Student: The target is a BlaI/MecI/CopY family transcriptional regulator: MTTAMRKNSERPPLSKSEWALMNLCWKRGRATARQIYEDSLARRRRDYRTVKTMLDRIAAKGYLKVEKLGPLCLYTPVVSRREATSRAIREFIDVVLDRTLAPLFLHLAEEEDLDEEELAALRRLIEKEERS

The starting minibinder is: DKDKEGKKIVIELKIEFKIALGLYKKAKKAEKDSDSDKIKEIAKMAIEIFIEEMREKLEELKDLYESAKSEKQKKLAKKVYEEEKKKLDEALK

Co-folded model of the target and the binder:
Amino acid sequence: MTTAMRKNSERPPLSKSEWALMNLCWKRGRATARQIYEDSLARRRRDYRTVKTMLDRIAAKGYLKVEKLGPLCLYTPVVSRREATSRAIREFIDVVLDRTLAPLFLHLAEEEDLDEEELAALRRLIEKEERS
Amino acid sequence: DKDKEGKKIVIELKIEFKIALGLYKKAKKAEKDSDSDKIKEIAKMAIEIFIEEMREKLEELKDLYESAKSEKQKKLAKKVYEEEKKKLDEALK
């Protein structure tokens, strides 16, 4: 009913296992728990109840909308993969890298033996990142 | 000139791949070294994201060399793809 009341910036992050199932949801667009469970078996052996519980947890975090048709649950992403990826990368940078990519960029510029065209590409990417 | 623009795109993909690989390595180090369960979980999830980013860049490079009409662009895109794929395979060991 009130599946996605959170602002995007306030959503709890997905765990590694949740991210794997969320990728399957993005690939399908709209899926039952059974469909996601069957897709997940190609990569990892899992129990259906575990997959269902994880999908419900992902939905509670605000990444999926749940529609109930009797006993059947349909899960639809309400956060795009790009949006979710950008948020997760920002959190990693903020928490783990002390809010800066400067040491990485410096390493690439100094240690990777980049030619002038490659340095120009790096500068453009740095400028693009700073604007966003 | 289409050859110049194609080369620019390949170079941009190469640099984006190098950034993703660098971030992957930092996430792996954080997962290994941190005493914080929160940081380890953030790092574990980031590892999956950076692997997928690297794979996407490789797929874009592969598409470029398969669709390239210029022999110069085809050779460049293939060379970059093979070099970066080797780095990804080594990093995932």

Every structure and effect here comes from comparing computed predictions, not from measurement.

Is the binder predicted to bind better or worse after K8P, I15G, E41K and A46K?

Tutor: Far worse, with no reliable placement on the target. Glycine removes the binder's Ile15 side chain, which lies against target Leu114, Glu118, Leu122 and Leu125. Proline may also disturb the first helix, and A46K puts a charge beside target Phe92. Any of these could contribute.

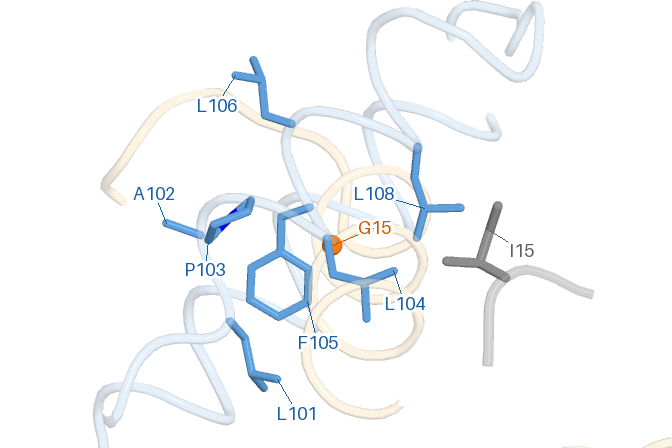
I15G overlaid on the earlier pose near target Leu104, Phe105 and Leu108, with the old side chain gray, the new orange and target residues blue. Throughout, dashed lines are the polar contacts of just the one model drawn; the text counts only contacts that most of the models share.

Student: If the binder carries E12T and E52N, does predicted binding get stronger?

Tutor: No, it stays about the same. The binder gives up Glu12's salt bridge to target Arg124 and Glu52's faint contact with target Arg81, so neither seems essential. The starting design remains the current lead.

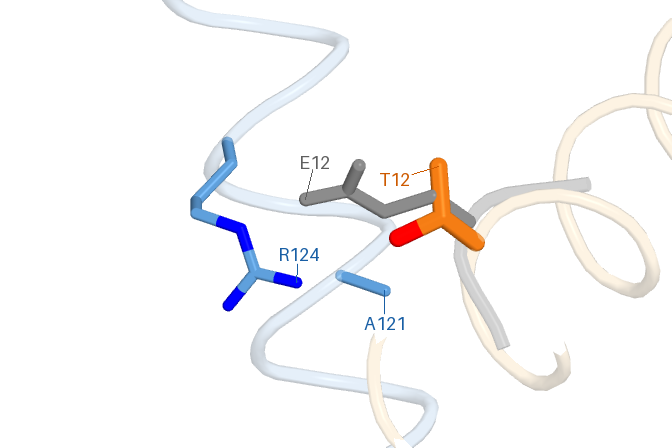
E12T beside target Ala121 and Arg124.

Student: Is a variant with L23Y, E41P, K44R and I49N likely to gain or lose affinity?

Tutor: Likely to lose a great deal, and no convincing complex forms. Binder Leu23 meets target Leu104, and binder Ile49 meets target Trp19 and Ile89. Polar groups may suit these greasy sites poorly, and proline may break the second helix.

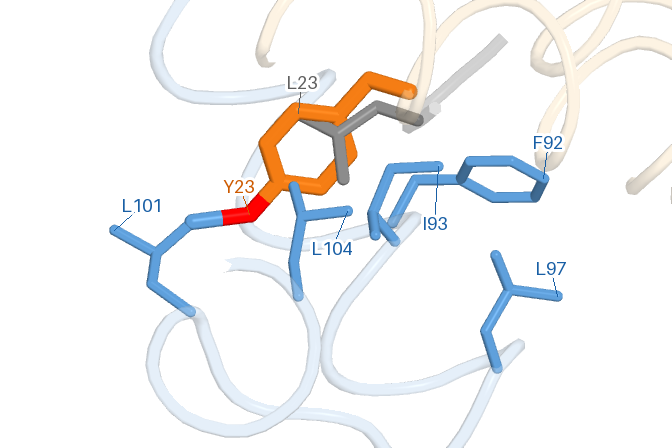
L23Y among target Phe92, Ile93, Leu97, Leu101 and Leu104.

Student: Could K8L, K14R, L23F and E52W boost predicted binding?

Tutor: No, they likely reduce it. Yet binder Phe23 reaches beyond target Leu104 to Phe92, Ile93, Leu97 and Leu101, and binder Trp52 rests on target Asn23 and Arg81. Binder Arg14 keeps the bridge to target Glu118. These contacts don't explain the loss.

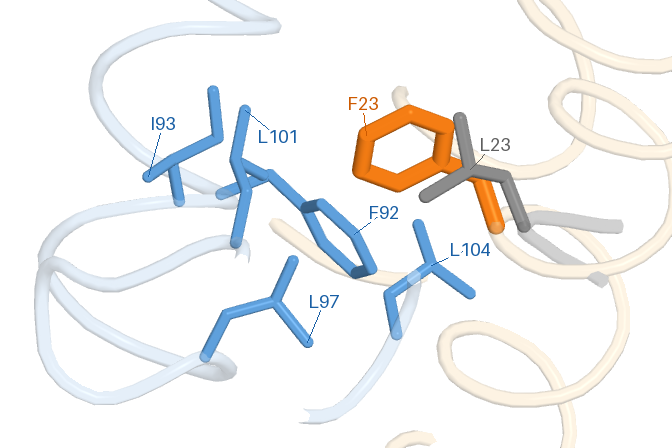
L23F among target Phe92, Ile93, Leu97, Leu101 and Leu104.

Student: Are I15G, K18D, A43S and I49F tolerated without loss of predicted affinity?

Tutor: No, much is lost, and the binder's position becomes uncertain. Its Ile15 side chain is removed again, and its Lys18, which pairs with target Glu112, becomes an acid that may repel that partner.

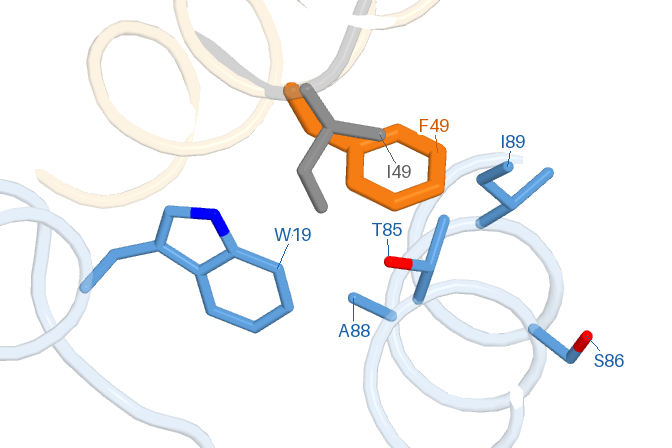
I49F overlaid on the earlier pose near target Trp19, Thr85 and Ile89.

Student: Should the binder bind better or worse after K38R and A43S?

Tutor: Neither, the prediction is similar. Binder Arg38 picks up target Val95 and binder Ile39 picks up target Val96, while the new serine only grazes target Phe92 and Val96. These contacts apparently add little, and the current lead stands.

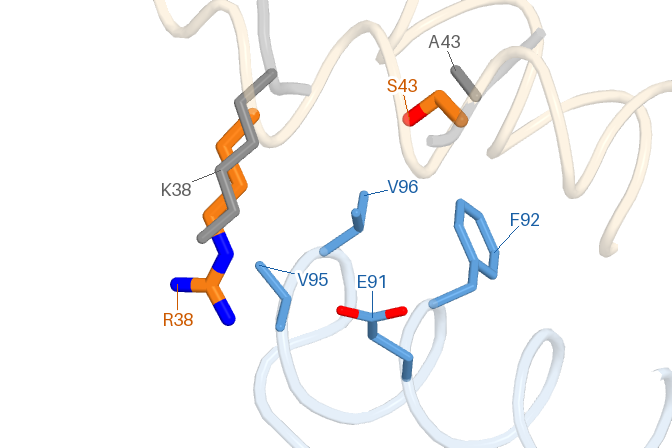
K38R and A43S near target Phe92, Val95 and Val96.

Student: With K14Y, I19V, I42R and A43M, does modelled binding get stronger?

Tutor: No, it weakens sharply, leaving no dependable pose. Binder Ile42 sits against target Glu91, Phe92 and Val95, a largely nonpolar spot that may resist arginine. K14Y also removes the charge that pairs with target Glu118.

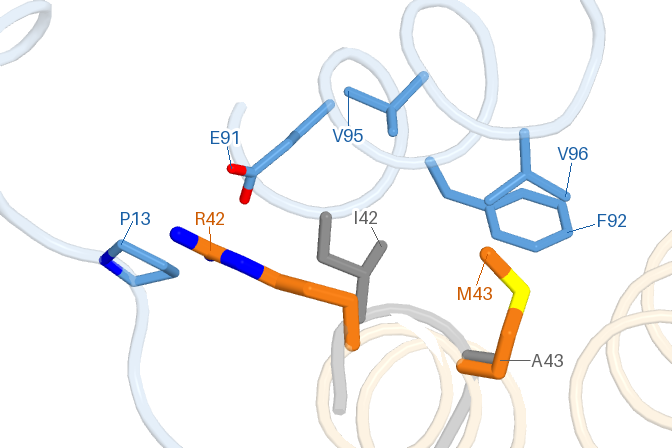
I42R and A43M overlaid on the earlier pose near target Glu91, Phe92 and Val95.

Student: Is the variant with L23I and E48R likely to gain or lose affinity?

Tutor: Likely to lose heavily. Binder Glu48 forms a salt bridge with target Lys16, whereas arginine sets positive against positive. Repulsion is a plausible cause, though packing shifts too: target Phe92 gains binder Ile23 and loses binder Phe50.

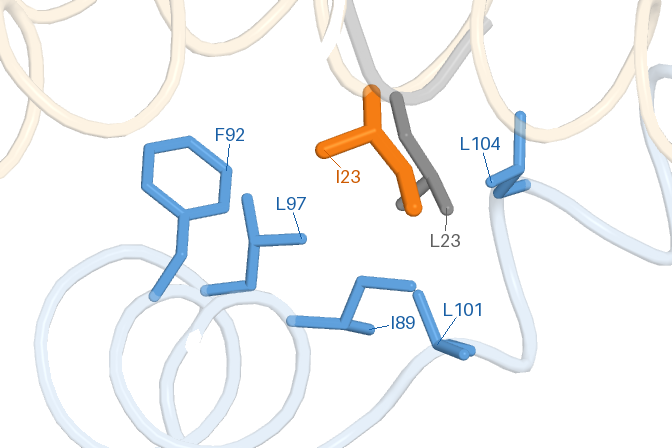
L23I near target Ile89, Phe92 and Leu104.

Student: Could K18L and I49A boost predicted binding?

Tutor: Yes, they likely do, and this variant becomes the current lead. Binder Leu18 leans on target Glu112 in place of the salt bridge. Binder Ala49 keeps target Ile89 and trades Trp19 for Thr85. Elsewhere, binder Ile19 gains target Leu122 and Ile126. A smaller residue at 49 may let the helices settle differently, but neither substitution is tested alone.

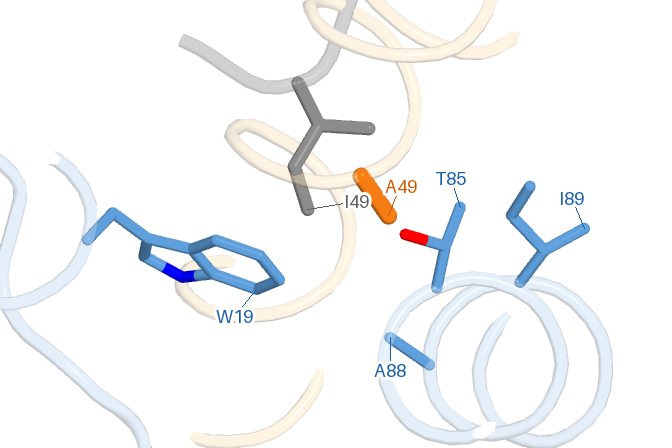
I49A near target Trp19, Thr85 and Ile89.

Student: Does the current lead tolerate L18Q, A43E, E53P and E56P without losing predicted affinity?

Tutor: No, it drops steeply, with no trustworthy complex. The prolines probably distort the second helix where binder Glu53 meets target Thr85 and Ile89, and A43E brings a charge near target Phe92.

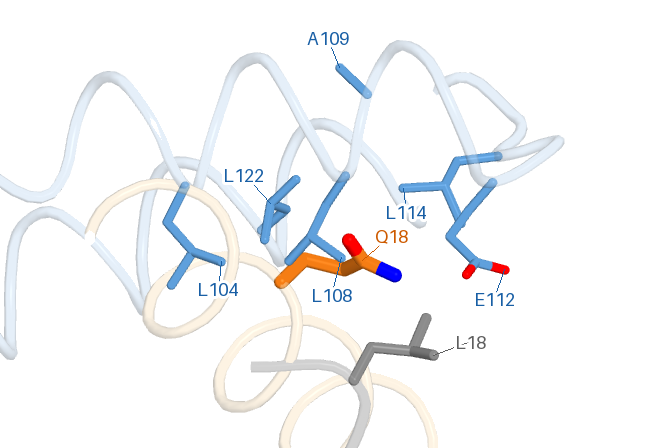
L18Q overlaid on the earlier pose near target Leu108, Glu112 and Leu114.

Student: Is binding expected to be better or worse after I15M, L23M, M45V and E48L?

Tutor: Better, and all four carry forward. Binder Met23 extends beyond target Leu104 to Ile93 and Leu101, while binder Met15 keeps isoleucine's partners except target Leu125. Binder Val45 and Leu48 both touch target Trp19, and binder Glu41 gains a hydrogen bond to the backbone of target Lys16. Better nonpolar fit may explain their joint gain.

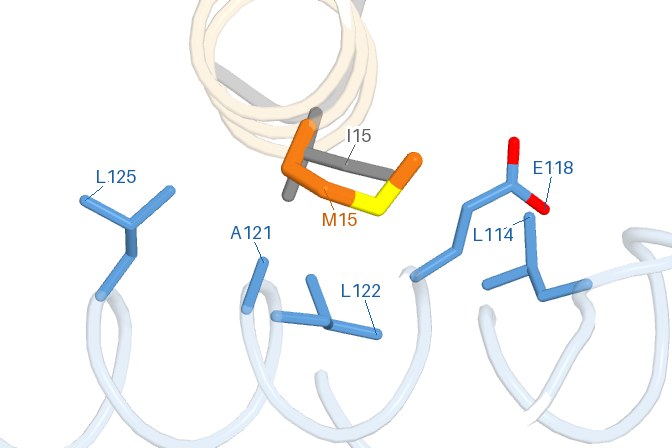
I15M among target Leu114, Glu118, Ala121, Leu122 and Leu125.

Student: If the binder carries I19L and I42L, does predicted binding strengthen?

Tutor: No, it weakens instead. Binder Leu19 exchanges target Leu122 for Leu104, and binder Leu42 loses target Phe92 and Val96. Leucine matches isoleucine in size, so the position of the branch probably matters at one or both sites.

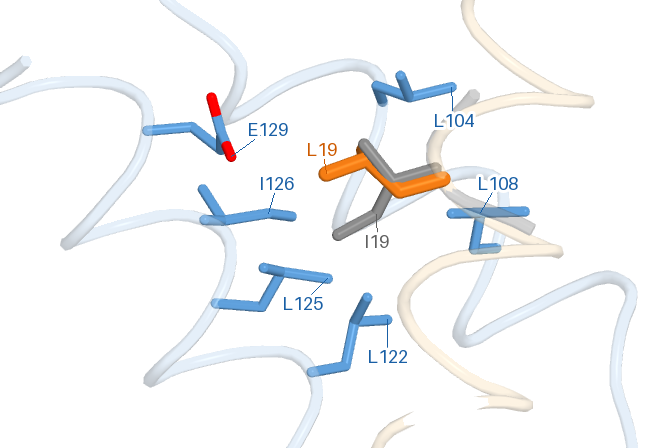
I19L near target Leu104, Leu122, Leu125 and Ile126.

Student: Are E16S and K26Q likely to raise or lower affinity?

Tutor: Likely neither; predicted affinity holds. Binder Ser16 only brushes target Leu125, where glutamate rests firmly, and binder Gln26 keeps target Phe92 but releases Leu97 and Leu104. Those contacts seem dispensable. The current lead is unchanged.

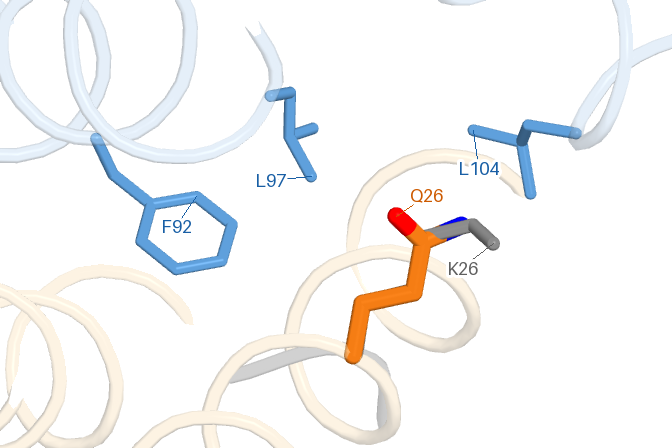
K26Q near target Phe92, Leu97 and Leu104.

Student: Could A43S, A46V, F50L and E56D boost modelled binding?

Tutor: Yes, they likely do, making this the current lead. Binder Val46 covers target Ala88, Ile89 and Phe92, where alanine reaches only Phe92. Binder Leu50 keeps target Ile89 but leaves Phe92, and D56's salt bridge is to target Arg81 where glutamate's is to Arg82. Redistributing bulk may help, since A43S also appears in an earlier, neutral round.

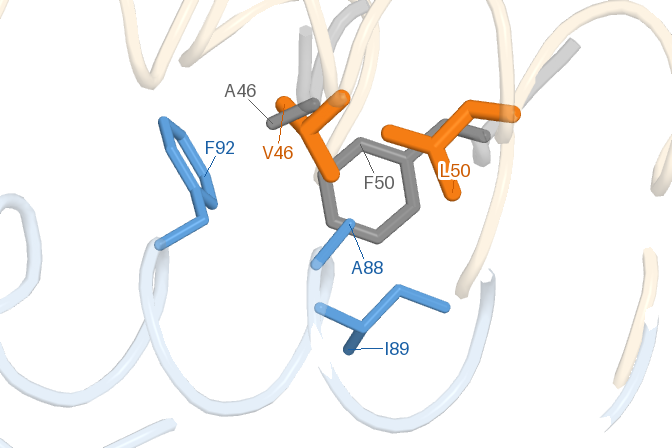
A46V and F50L beside target Ala88, Ile89 and Phe92.

Student: Are L18E, A27Q, I42M and S43Q tolerated without loss of computed affinity?

Tutor: No, the loss is large and no clear binding mode emerges. Binder Leu18 touches target Leu108 and Glu112, so glutamate there may be repelled. The glutamines also replace small residues beside target Phe92 and could crowd it.

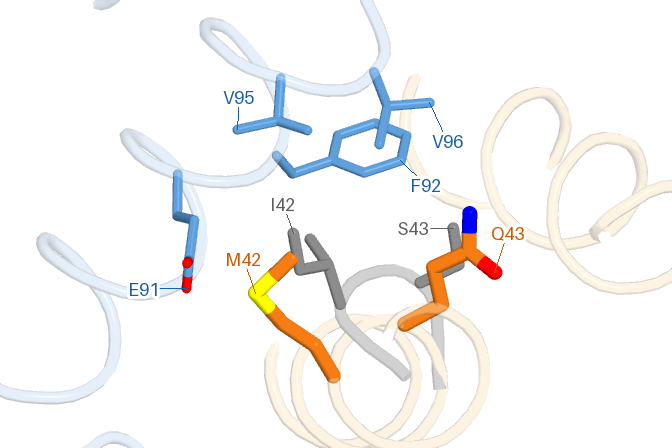
I42M and S43Q overlaid on the earlier pose near target Phe92, Val95 and Val96.

Student: Is predicted binding better or worse after M23K, L48F, E53Y and K87R?

Tutor: Far worse, apparently. Binder Lys23 finds a salt bridge with target Glu129 but abandons Ile93 and Leu101, probably a poor trade for nonpolar packing. Binder Phe48 also loses target Lys16, and binder Asp56 loses target Arg81, so the cause may be shared.

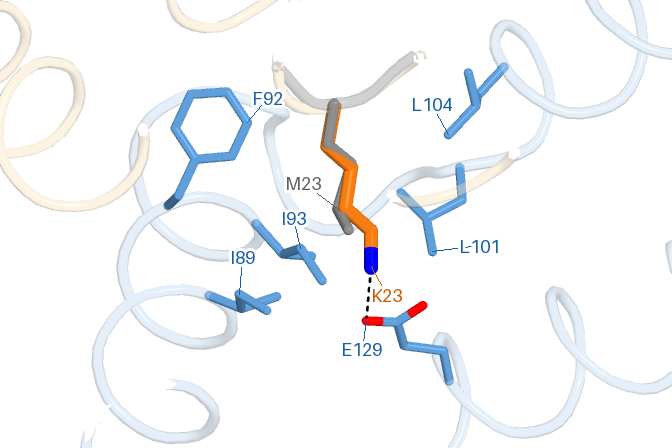
M23K near target Ile89, Ile93, Leu101 and Glu129.

Student: With K7E, M15L, I19Q and S43N, is binding expected to get stronger?

Tutor: No, it should weaken greatly, and the binder cannot be placed reliably. I19Q puts a polar amide where isoleucine meets target Leu122, Leu125 and Ile126, while K7E reverses the charge facing target Glu117. Both plausibly hurt.

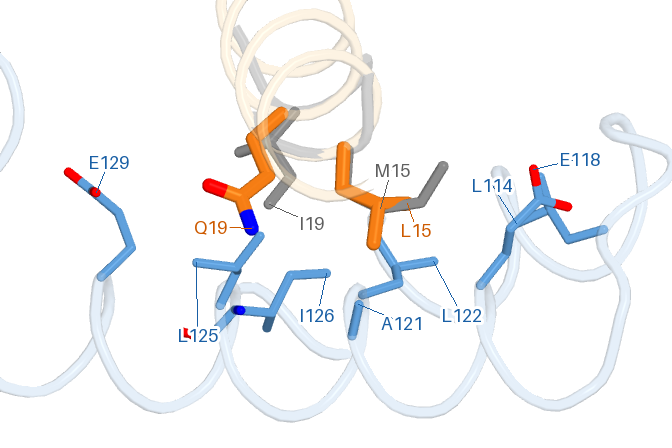
M15L and I19Q overlaid on the earlier pose near target Leu114, Leu122, Leu125 and Ile126.

Student: Is the variant with A27L and K87L likely to gain or lose affinity?

Tutor: Likely to lose a lot, with no settled pose. Binder Ala27 already touches target Phe92, so leucine may not fit. K87L also removes the third helix's salt bridge to target Glu112.

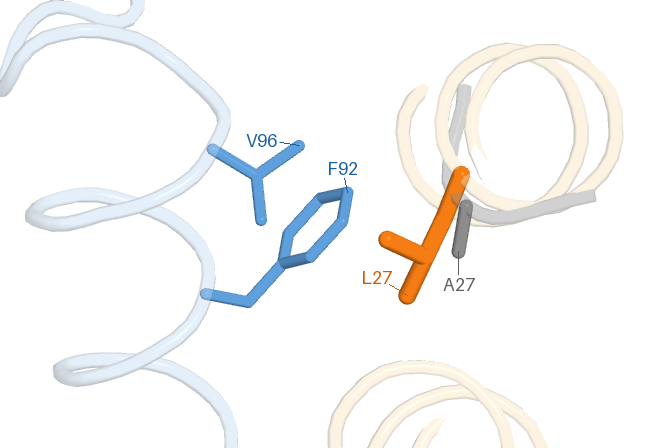
A27L overlaid on the earlier pose near target Phe92 and Val96.

Student: Which design comes out best overall?

Tutor: The one combining K18L and I49A, then I15M, L23M, M45V and E48L, then A43S, A46V, F50L and E56D. It is predicted to bind far better than the start, with a confidently modelled interface.

Its sequence is: DKDKEGKKIVIELKMEFLIALGMYKKAKKAEKDSDSDKIKEISKVVILALIEEMRDKLEELKDLYESAKSEKQKKLAKKVYEEEKKKLDEALK

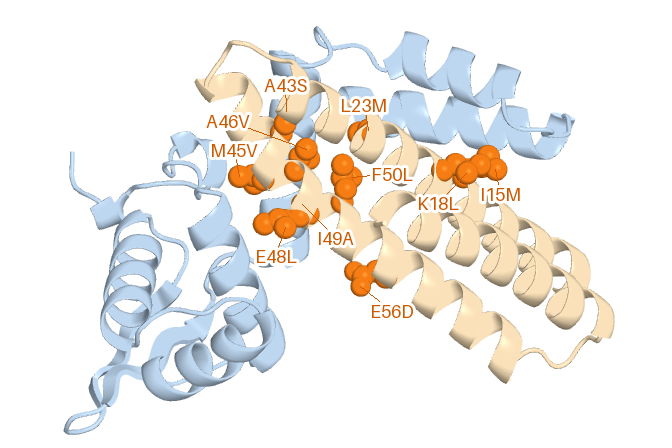
The final complex, with the target pale blue, the binder pale orange and side chains that differ from the start as orange spheres.

Student: So what does this target want from a binder?

Tutor: The predictions favor two helices with closely fitted nonpolar faces, though individual roles are inferred from grouped substitutions. On the binder's first helix, Met15, Leu18 and Ile19 cover target Leu108, Leu114, Leu122, Leu125 and Ile126, and flexible binder Met23 reaches target Ile89, Ile93 and Leu101. On the second, branched Ile42 and Val46 meet target Phe92, with the binder's small Ala27 and Ser43 nearby. Binder Val45, Leu48 and Ala49 gather around target Trp19, and binder Leu50 meets target Ile89.

Around that core they favor complementary charges: binder Lys7, Lys14 and Lys87 opposite target Glu117, Glu118 and Glu112, and binder Glu52 and Asp56 opposite target Arg81. They disfavor variants with proline or glycine in these helices, polar or charged residues at binder positions 19, 23 and 42, bulk at 27 and 43, or like charges facing target Lys16 and Glu112.